# Editing an antibody against a bacterial HTH arsR-type protein

The surface this antibody Fv covers is mostly helical, mixing hydrophobic side chains with acidic ones, with a polar loop and nearby strands alongside. It belongs to a bacterial HTH arsR-type domain-containing protein.

Target sequence: MEKYNQINREHTHSHSTPIEEYPIGEETLYNLAELFKVFGDPTRIRILYALSAQELCVQDIADTLSMTQSAISHQLRILKQMSLVKYRRDGKTVYYSLADDHVSTIMKQGLEHVCE

Starting Fv: VH: QVQLVQSGAEVKKPGSSVKVSCKASGYTFTSYSISWVRQAPGQGLEWMGRINPGSGSTNYAQKFQGRVTITADKSTSTAYMELSSLRSEDTAVYYCARLVLTVTLGLPMDYWGQGTTVTVSS VL: QSVLTQPPSASGTPGQRVTISCSGSSSKTKAFLINWYQQLPGTAPKLLIYDNNKRPRGVPDRFSGSKSGTSASLAISGLQSEDEADYYCAAWDFFINEIVFGGGIKLTVL

In silico complex, binder last:
Amino acid sequence: MEKYNQINREHTHSHSTPIEEYPIGEETLYNLAELFKVFGDPTRIRILYALSAQELCVQDIADTLSMTQSAISHQLRILKQMSLVKYRRDGKTVYYSLADDHVSTIMKQGLEHVCE
Amino acid sequence: QVQLVQSGAEVKKPGSSVKVSCKASGYTFTSYSISWVRQAPGQGLEWMGRINPGSGSTNYAQKFQGRVTITADKSTSTAYMELSSLRSEDTAVYYCARLVLTVTLGLPMDYWGQGTTVTVSS
Amino acid sequence: QSVLTQPPSASGTPGQRVTISCSGSSSKTKAFLINWYQQLPGTAPKLLIYDNNKRPRGVPDRFSGSKSGTSASLAISGLQSEDEADYYCAAWDFFINEIVFGGGIKLTVL
Repeated sequence: MEKYNQINREHTHSHSTPIEEYPIGEETLYNLAELFKVFGDPTRIRILYALSAQELCVQDIADTLSMTQSAISHQLRILKQMSLVKYRRDGKTVYYSLADDHVSTIMKQGLEHVCE
Repeated sequence: QVQLVQSGAEVKKPGSSVKVSCKASGYTFTSYSISWVRQAPGQGLEWMGRINPGSGSTNYAQKFQGRVTITADKSTSTAYMELSSLRSEDTAVYYCARLVLTVTLGLPMDYWGQGTTVTVSS
Repeated sequence: QSVLTQPPSASGTPGQRVTISCSGSSSKTKAFLINWYQQLPGTAPKLLIYDNNKRPRGVPDRFSGSKSGTSASLAISGLQSEDEADYYCAAWDFFINEIVFGGGIKLTVL
């Protein structure tokens, strides 16, 4: 059974446009799935929610969520690796906030859906 | 112990601006945000915006965006709210209030100033 | 229209238990943490309840809060004449990045 494709895609042995389009899309979808795996943790969602309202240091987040500072620091490192949070220094204290408006938008859409 | 003391009453003409001050004492000024809330005569409470004095970050209610400016002076522990292009419907009591930043996700306002009456009349 | 809605008034007699309501206008308000403020005549508001059901230091335990879905309630047991005030529910609205207030309810003690 021959595989369907556009004639100009040269599926036999070519690196023409049609074949390249499919591999690019799959890598992007994989990266999207990895991003949602990071969102898919109850503790990380609570951290992102707290940070959506205001910037907070590790101690403040830990106090708000009734968790240890070491546990919160671990979660913040995961969030930072995925560019979901950013930080700034003010003297000896490091304050965290959401990385950008995209993070807030994802949270809003997800919350709206689950509250339906 | 915690106190927020506001500037005195003001009478303003339409089209002018008003700047209300709120001096904080009894706590570390940069550890809490300051909100501004107004109340027209016989009406309910209306949130205008807030400032984090530590970072200088502000957030304004959409209704007041473009007319309100909230600032803070860390050296005097004083927050300010300036409302421009005043109209008669801006006649209200204006409150400052301390926003709790920790141990809560609800952003409650735990201490309030005494209020500043602003009257806009021609 | 309003994100949080309250009836305009309520009444009770000394010693009674009264319940003051606050209704969210949409399902998004399920995510809200409700704070309650008491405003005695001619005074600034005072925080009475925060995060749905927590009581600040100095607030008597006859004041209690609750929330179920989009509905929140403030209960006052052992009603006293000094409880005559306006009561506001409020929340940080994550979706618009604002603090929103209910319209307030005037409680009269007869």

All structures and outcomes here are computed, and none is measured in an experiment. Binder residues are marked VH or VL and numbered sequentially along each chain, not by an antibody scheme; unmarked residues are the target's. Each mutant is made from, and compared with, the best design so far, called the baseline.

## 1. What do VH Ser55His, VL Phe95Tyr and VL Asn97Leu do together?

Prediction: The combination is computed to be unfavorable. In the baseline, VL Phe95 rests against Lys108, Leu111 and Glu112, while VH Ser55 and VL Asn97 only graze the target. The mutant cannot be placed reliably, so its contacts offer no explanation. The baseline stays.

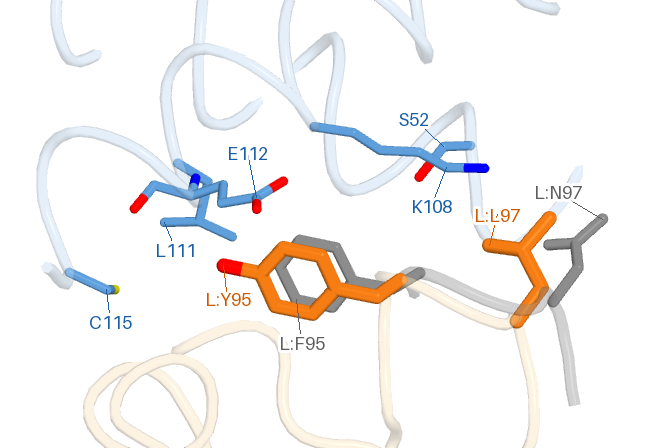
VL Phe95Tyr and VL Asn97Leu near Ser52, Lys108, Leu111 and Glu112, with old side chains gray, new ones orange and target residues blue. In every panel, a dashed line is a polar contact in that particular model; the description keeps to bonds found in a majority of the models.

## 2. How does VL Phe94Ile fare?

Prediction: It is predicted to strengthen binding and joins the baseline. Isoleucine keeps phenylalanine's contacts with Tyr49, Ser52 and Leu111 but gives up Met107 and Lys108. Tyr49 gains a hydrogen bond from the VL Ala31 backbone and contact with VL Trp92, suggesting that a smaller side chain lets its neighbors settle closer.

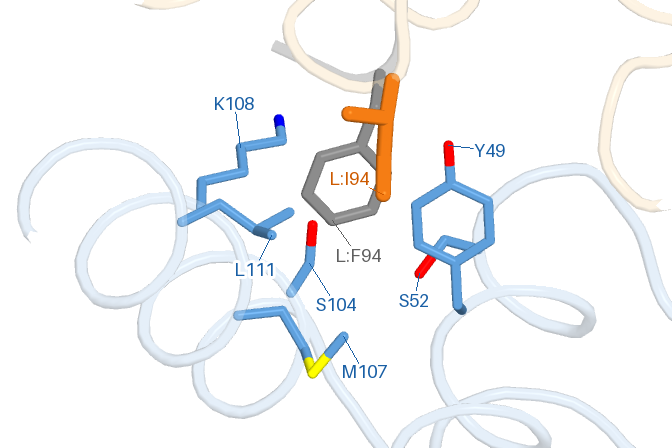
VL Phe94Ile among Tyr49, Ser52, Met107, Lys108 and Leu111.

## 3. What about VL Ile94Tyr?

Prediction: The predicted effect is negative, so isoleucine stays. Tyrosine reaches Met107 and Lys108 again and hydrogen-bonds to Ser52, but the bond from VL Ala31 to Tyr49 disappears. Both aromatic versions lack that bond, so a ring here may hold the neighboring loop away.

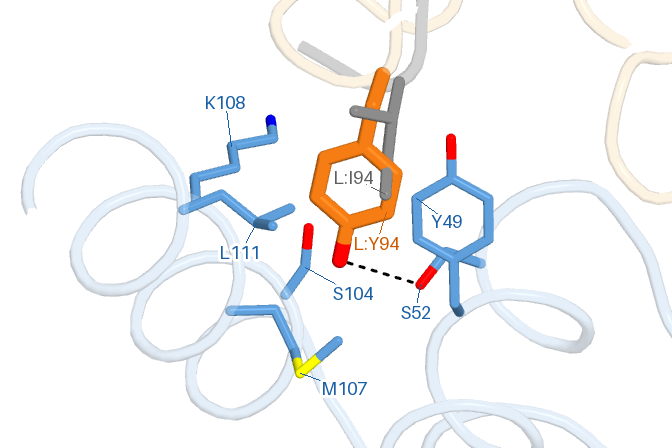
VL Ile94Tyr among Tyr49, Ser52, Met107, Lys108 and Leu111.

## 4. What does VH Thr102Asn do?

Prediction: It is computed to be about neutral and is not kept. Threonine lies against Asp60 and Asp63, whereas asparagine retains only Asp63. New contacts elsewhere, including a hydrogen bond from VL Asn97 to the Ala53 backbone, may offset the loss.

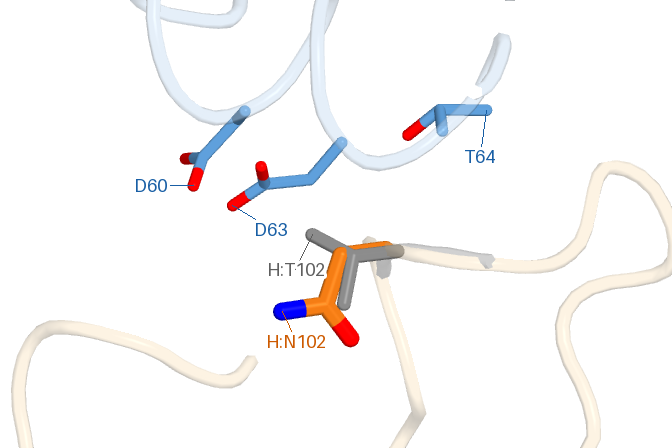
VH Thr102Asn beside Asp60, Asp63 and Thr64.

## 5. How does VH Thr102Tyr compare?

Prediction: This edit is predicted to weaken binding, and threonine remains. Tyrosine loses the packing against Asp60 and Asp63, merely brushing Asp63 and Thr64. Its ring may be too bulky to settle on this acidic patch.

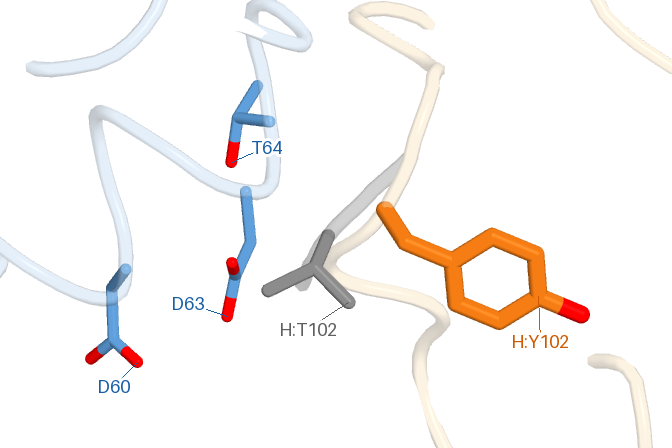
VH Thr102Tyr beside Asp60, Asp63 and Thr64.

## 6. What comes of VH Ser33Asp, VH Val103Ala and VH Leu107Tyr?

Prediction: The trio is computed to be favorable, and all three edits carry forward. Where leucine hardly reaches Ala53, VH Tyr107 presses against it and hydrogen-bonds to Gln54. VH Asp33 keeps serine's bond to Gln54, and the backbone at VH position 103 switches partners from Asp63 to Arg46.

Gln54's amide can both donate and accept hydrogen bonds, so surrounding it with polar groups plausibly helps. Some bonds elsewhere are lost, however, and no single edit can take the credit.

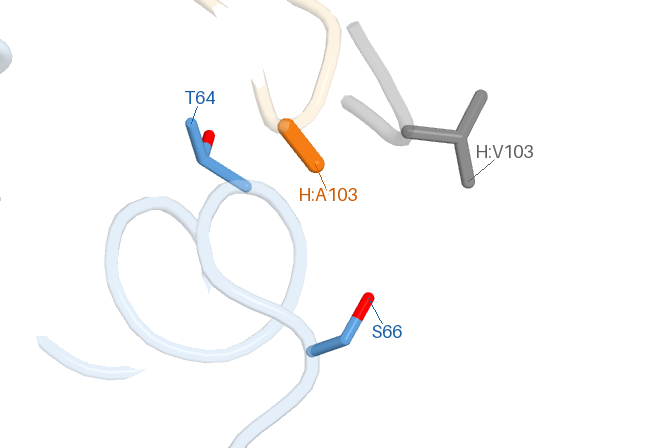
VH Val103Ala near Thr64 and Ser66, with the old binder laid onto the new pose.

## 7. What happens with VH Asp33Glu, VH Arg50Leu and VH Ser55Asn?

Prediction: The predicted effect is strongly negative, and the baseline stands. VH Asp33 and VH Arg50 both hydrogen-bond to Gln54 beforehand, while VH Ser55 sits against Glu55 and target Tyr95. The mutant has no dependable pose, so disruption of this polar cluster is only a guess.

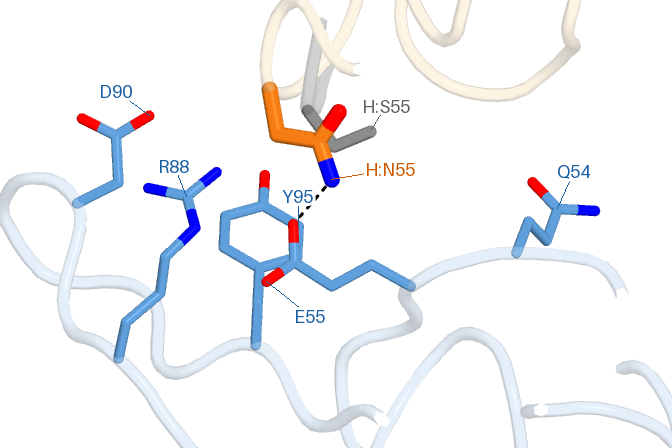
VH Ser55Asn near the target's Gln54, Glu55, Arg88 and Tyr95.

## 8. What is the effect of VH Thr102Val?

Prediction: It is computed to be highly unfavorable and is dropped. In this baseline, threonine only skims Thr64. Valine makes contact with Asp60, but hydrogen bonds from VH Asn52 to Gln54 and from the VH Ser55 backbone to Arg88 vanish, even as others form. Trading a hydroxyl for a methyl beside an acid may shift the binder's seating.

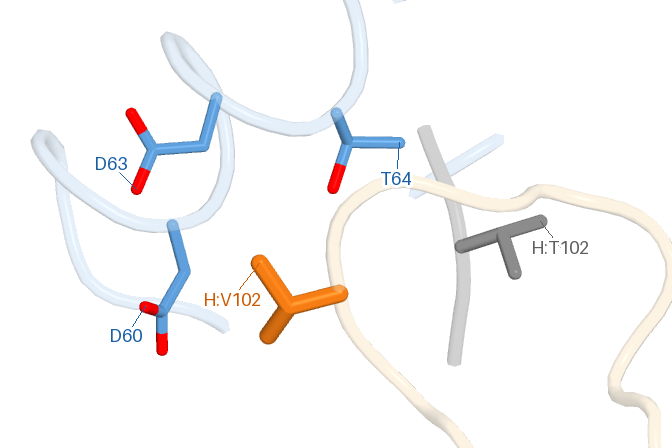
VH Thr102Val near Asp60, Asp63 and Thr64, with the old binder laid onto the new pose.

## 9. How does VL Trp92Asp fare?

Prediction: It is predicted to weaken binding greatly, so tryptophan stays. Its ring covers Ala53 in the baseline, and no trustworthy pose emerges with aspartate. A short, charged side chain is probably a poor substitute for a broad nonpolar face over alanine's methyl group.

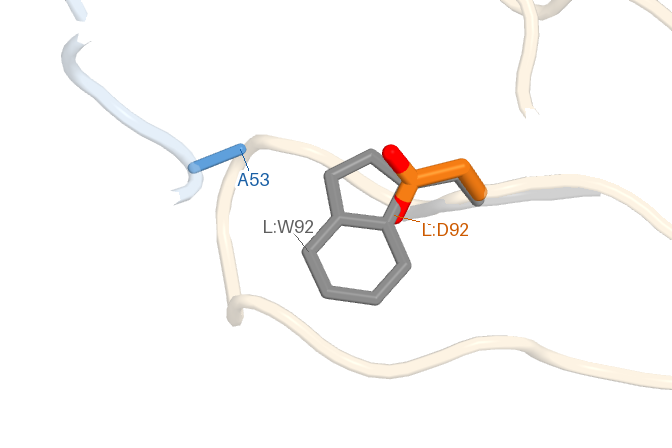
VL Trp92Asp beside Ala53, with the mutant laid onto the earlier design's pose.

## 10. What does VH Arg50Lys do?

Prediction: Predicted binding is essentially unchanged, and arginine is retained. Arginine leans on Gln54 and hydrogen-bonds to it, while lysine scarcely reaches it. A new bond from VH Asn59 to the Ala53 backbone may compensate.

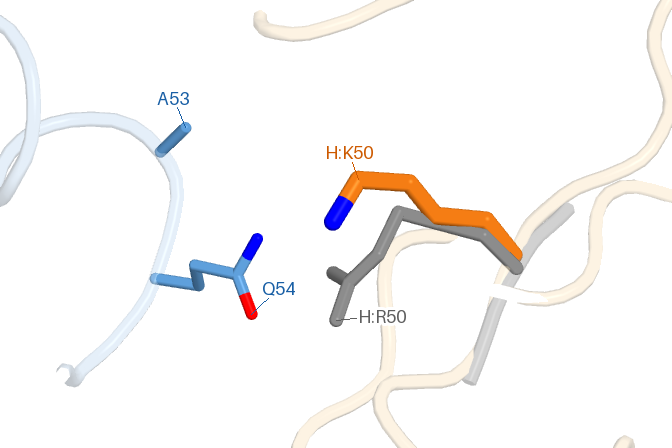
VH Arg50Lys beside Ala53 and Gln54.

## 11. What about VH Phe29Arg?

Prediction: The predicted effect is positive, making this mutant the baseline. Phenylalanine has no lasting contact with the target, but arginine forms a salt bridge with Asp60, and VH Ser31 gains a hydrogen bond to the same residue. A long, positively charged side chain appears well suited to reaching this acidic patch.

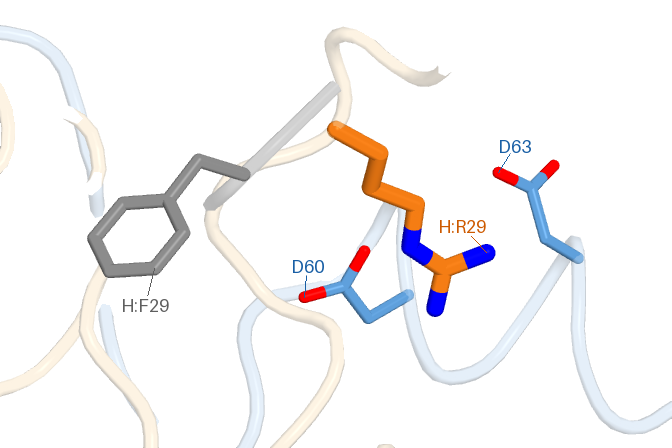
VH Phe29Arg near Asp60 and Asp63, with the old binder laid onto the new pose.

## 12. What happens with VH Ser55Met?

Prediction: The edit is computed to be very unfavorable and is set aside. Methionine still touches Glu55 and target Tyr95, but serine's backbone bond to Arg88 is gone, as is the one from VH Gly54 to target Tyr95. The longer side chain may push this loop off the target's strands.

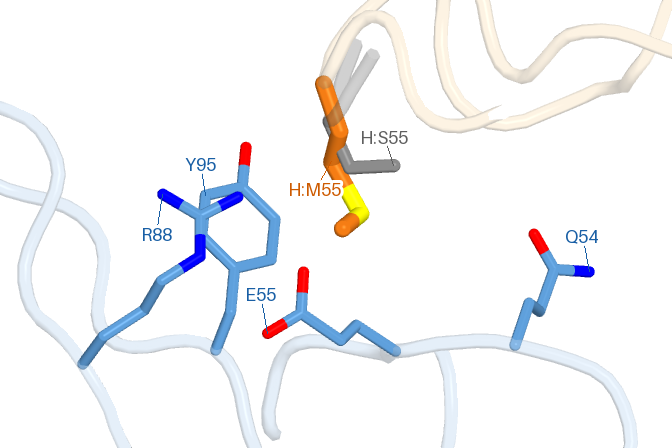
VH Ser55Met among the target's Gln54, Glu55, Arg88 and Tyr95.

## 13. How does VL Phe95Leu compare?

Prediction: The predicted effect is roughly neutral, and phenylalanine remains. Leucine preserves the backbone bond to Lys108 and the packing against Lys108 and Glu112, though it loses Leu111. The aromatic ring itself therefore seems dispensable.

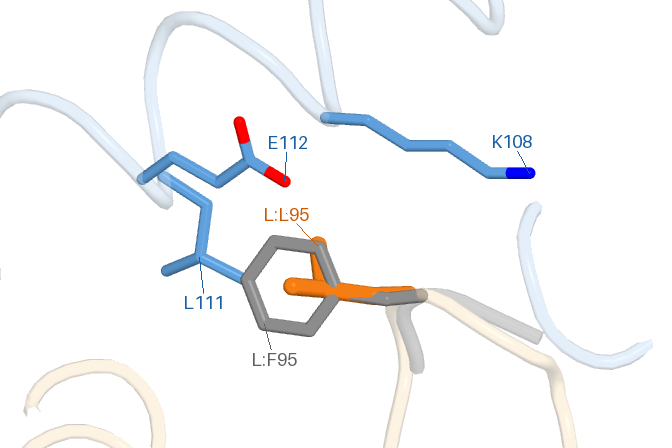
VL Phe95Leu beside Lys108, Leu111 and Glu112.

## 14. What is the effect of VH Ser55Phe?

Prediction: It is predicted to weaken binding sharply, so serine stays. The ring lies against the target's Glu55, Arg88 and Tyr95, but the backbone bond to Arg88 breaks, and VH Asp33 and VH Arg50 both lose their bonds to Gln54. As with methionine, added bulk seems to displace useful hydrogen bonds.

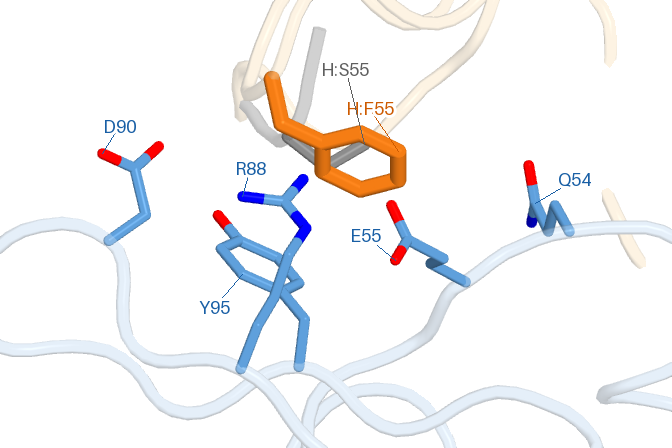
VH Ser55Phe among the target's Gln54, Glu55, Arg88 and Tyr95.

## 15. What do VH Arg29Tyr, VH Ser31Asp and VH Leu105Tyr do together?

Prediction: The set is computed to be strongly unfavorable and is not adopted. Both the salt bridge and the hydrogen bond to Asp60 disappear, and VH Asp31 may be repelled by that acid. VH Tyr105 keeps leucine's contacts with Tyr49 and Ala50 and bonds to the Arg46 backbone, while VH Ala103 loses its own bond to Arg46. The three effects cannot be separated.

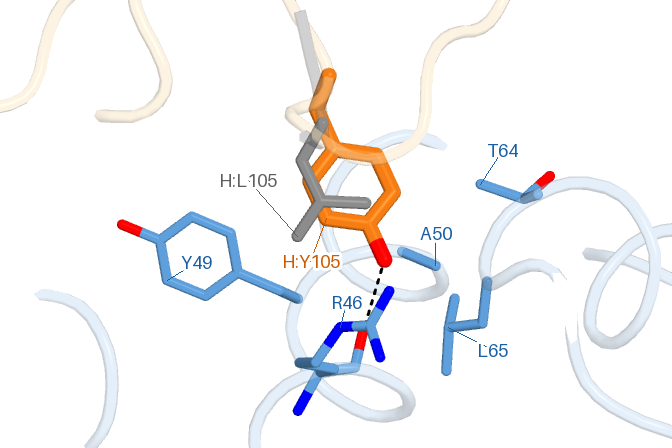
VH Leu105Tyr among Arg46, Tyr49, Ala50, Thr64 and Leu65.

## What does this target want from a binder?

The best design carries VH Phe29Arg, VH Ser33Asp, VH Val103Ala, VH Leu107Tyr and VL Phe94Ile. It is computed to be far more favorable than the start, with a confidently modelled interface.

Final Fv: VH: QVQLVQSGAEVKKPGSSVKVSCKASGYTRTSYDISWVRQAPGQGLEWMGRINPGSGSTNYAQKFQGRVTITADKSTSTAYMELSSLRSEDTAVYYCARLVLTATLGYPMDYWGQGTTVTVSS VL: QSVLTQPPSASGTPGQRVTISCSGSSSKTKAFLINWYQQLPGTAPKLLIYDNNKRPRGVPDRFSGSKSGTSASLAISGLQSEDEADYYCAAWDIFINEIVFGGGIKLTVL

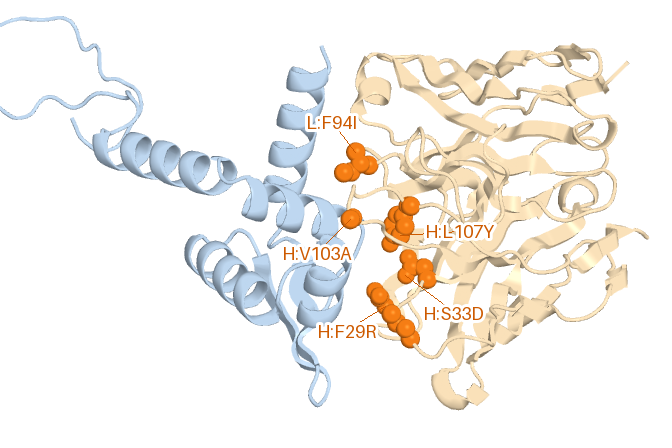
The final complex, with the target pale blue, the binder pale orange and side chains that differ from the start as orange spheres.

On the polar side of the site, the predictions favor arginine at VH 29 to meet Asp60, supported by VH Ser31. They also favor hydrogen-bonding partners around Gln54, supplied here by VH Asp33, VH Arg50, VH Asn52 and VH Tyr107, though lysine is tolerated at VH 50. Small polar residues do best at VH 55 (serine) and VH 102 (threonine or asparagine).

Along the helices, the favored design offers hydrophobic side chains: VL Trp92 over Ala53, VL Ile94 and VH Leu105 against Tyr49, and phenylalanine at VL 95 beside Lys108, where leucine serves about as well.

The predictions argue against bulk at VH 55, valine or tyrosine at VH 102, aspartate at VL 92 and aromatic rings at VL 94. A side chain that touches more of this target can still be computed to be unfavorable, so check which neighboring hydrogen bonds survive the edit.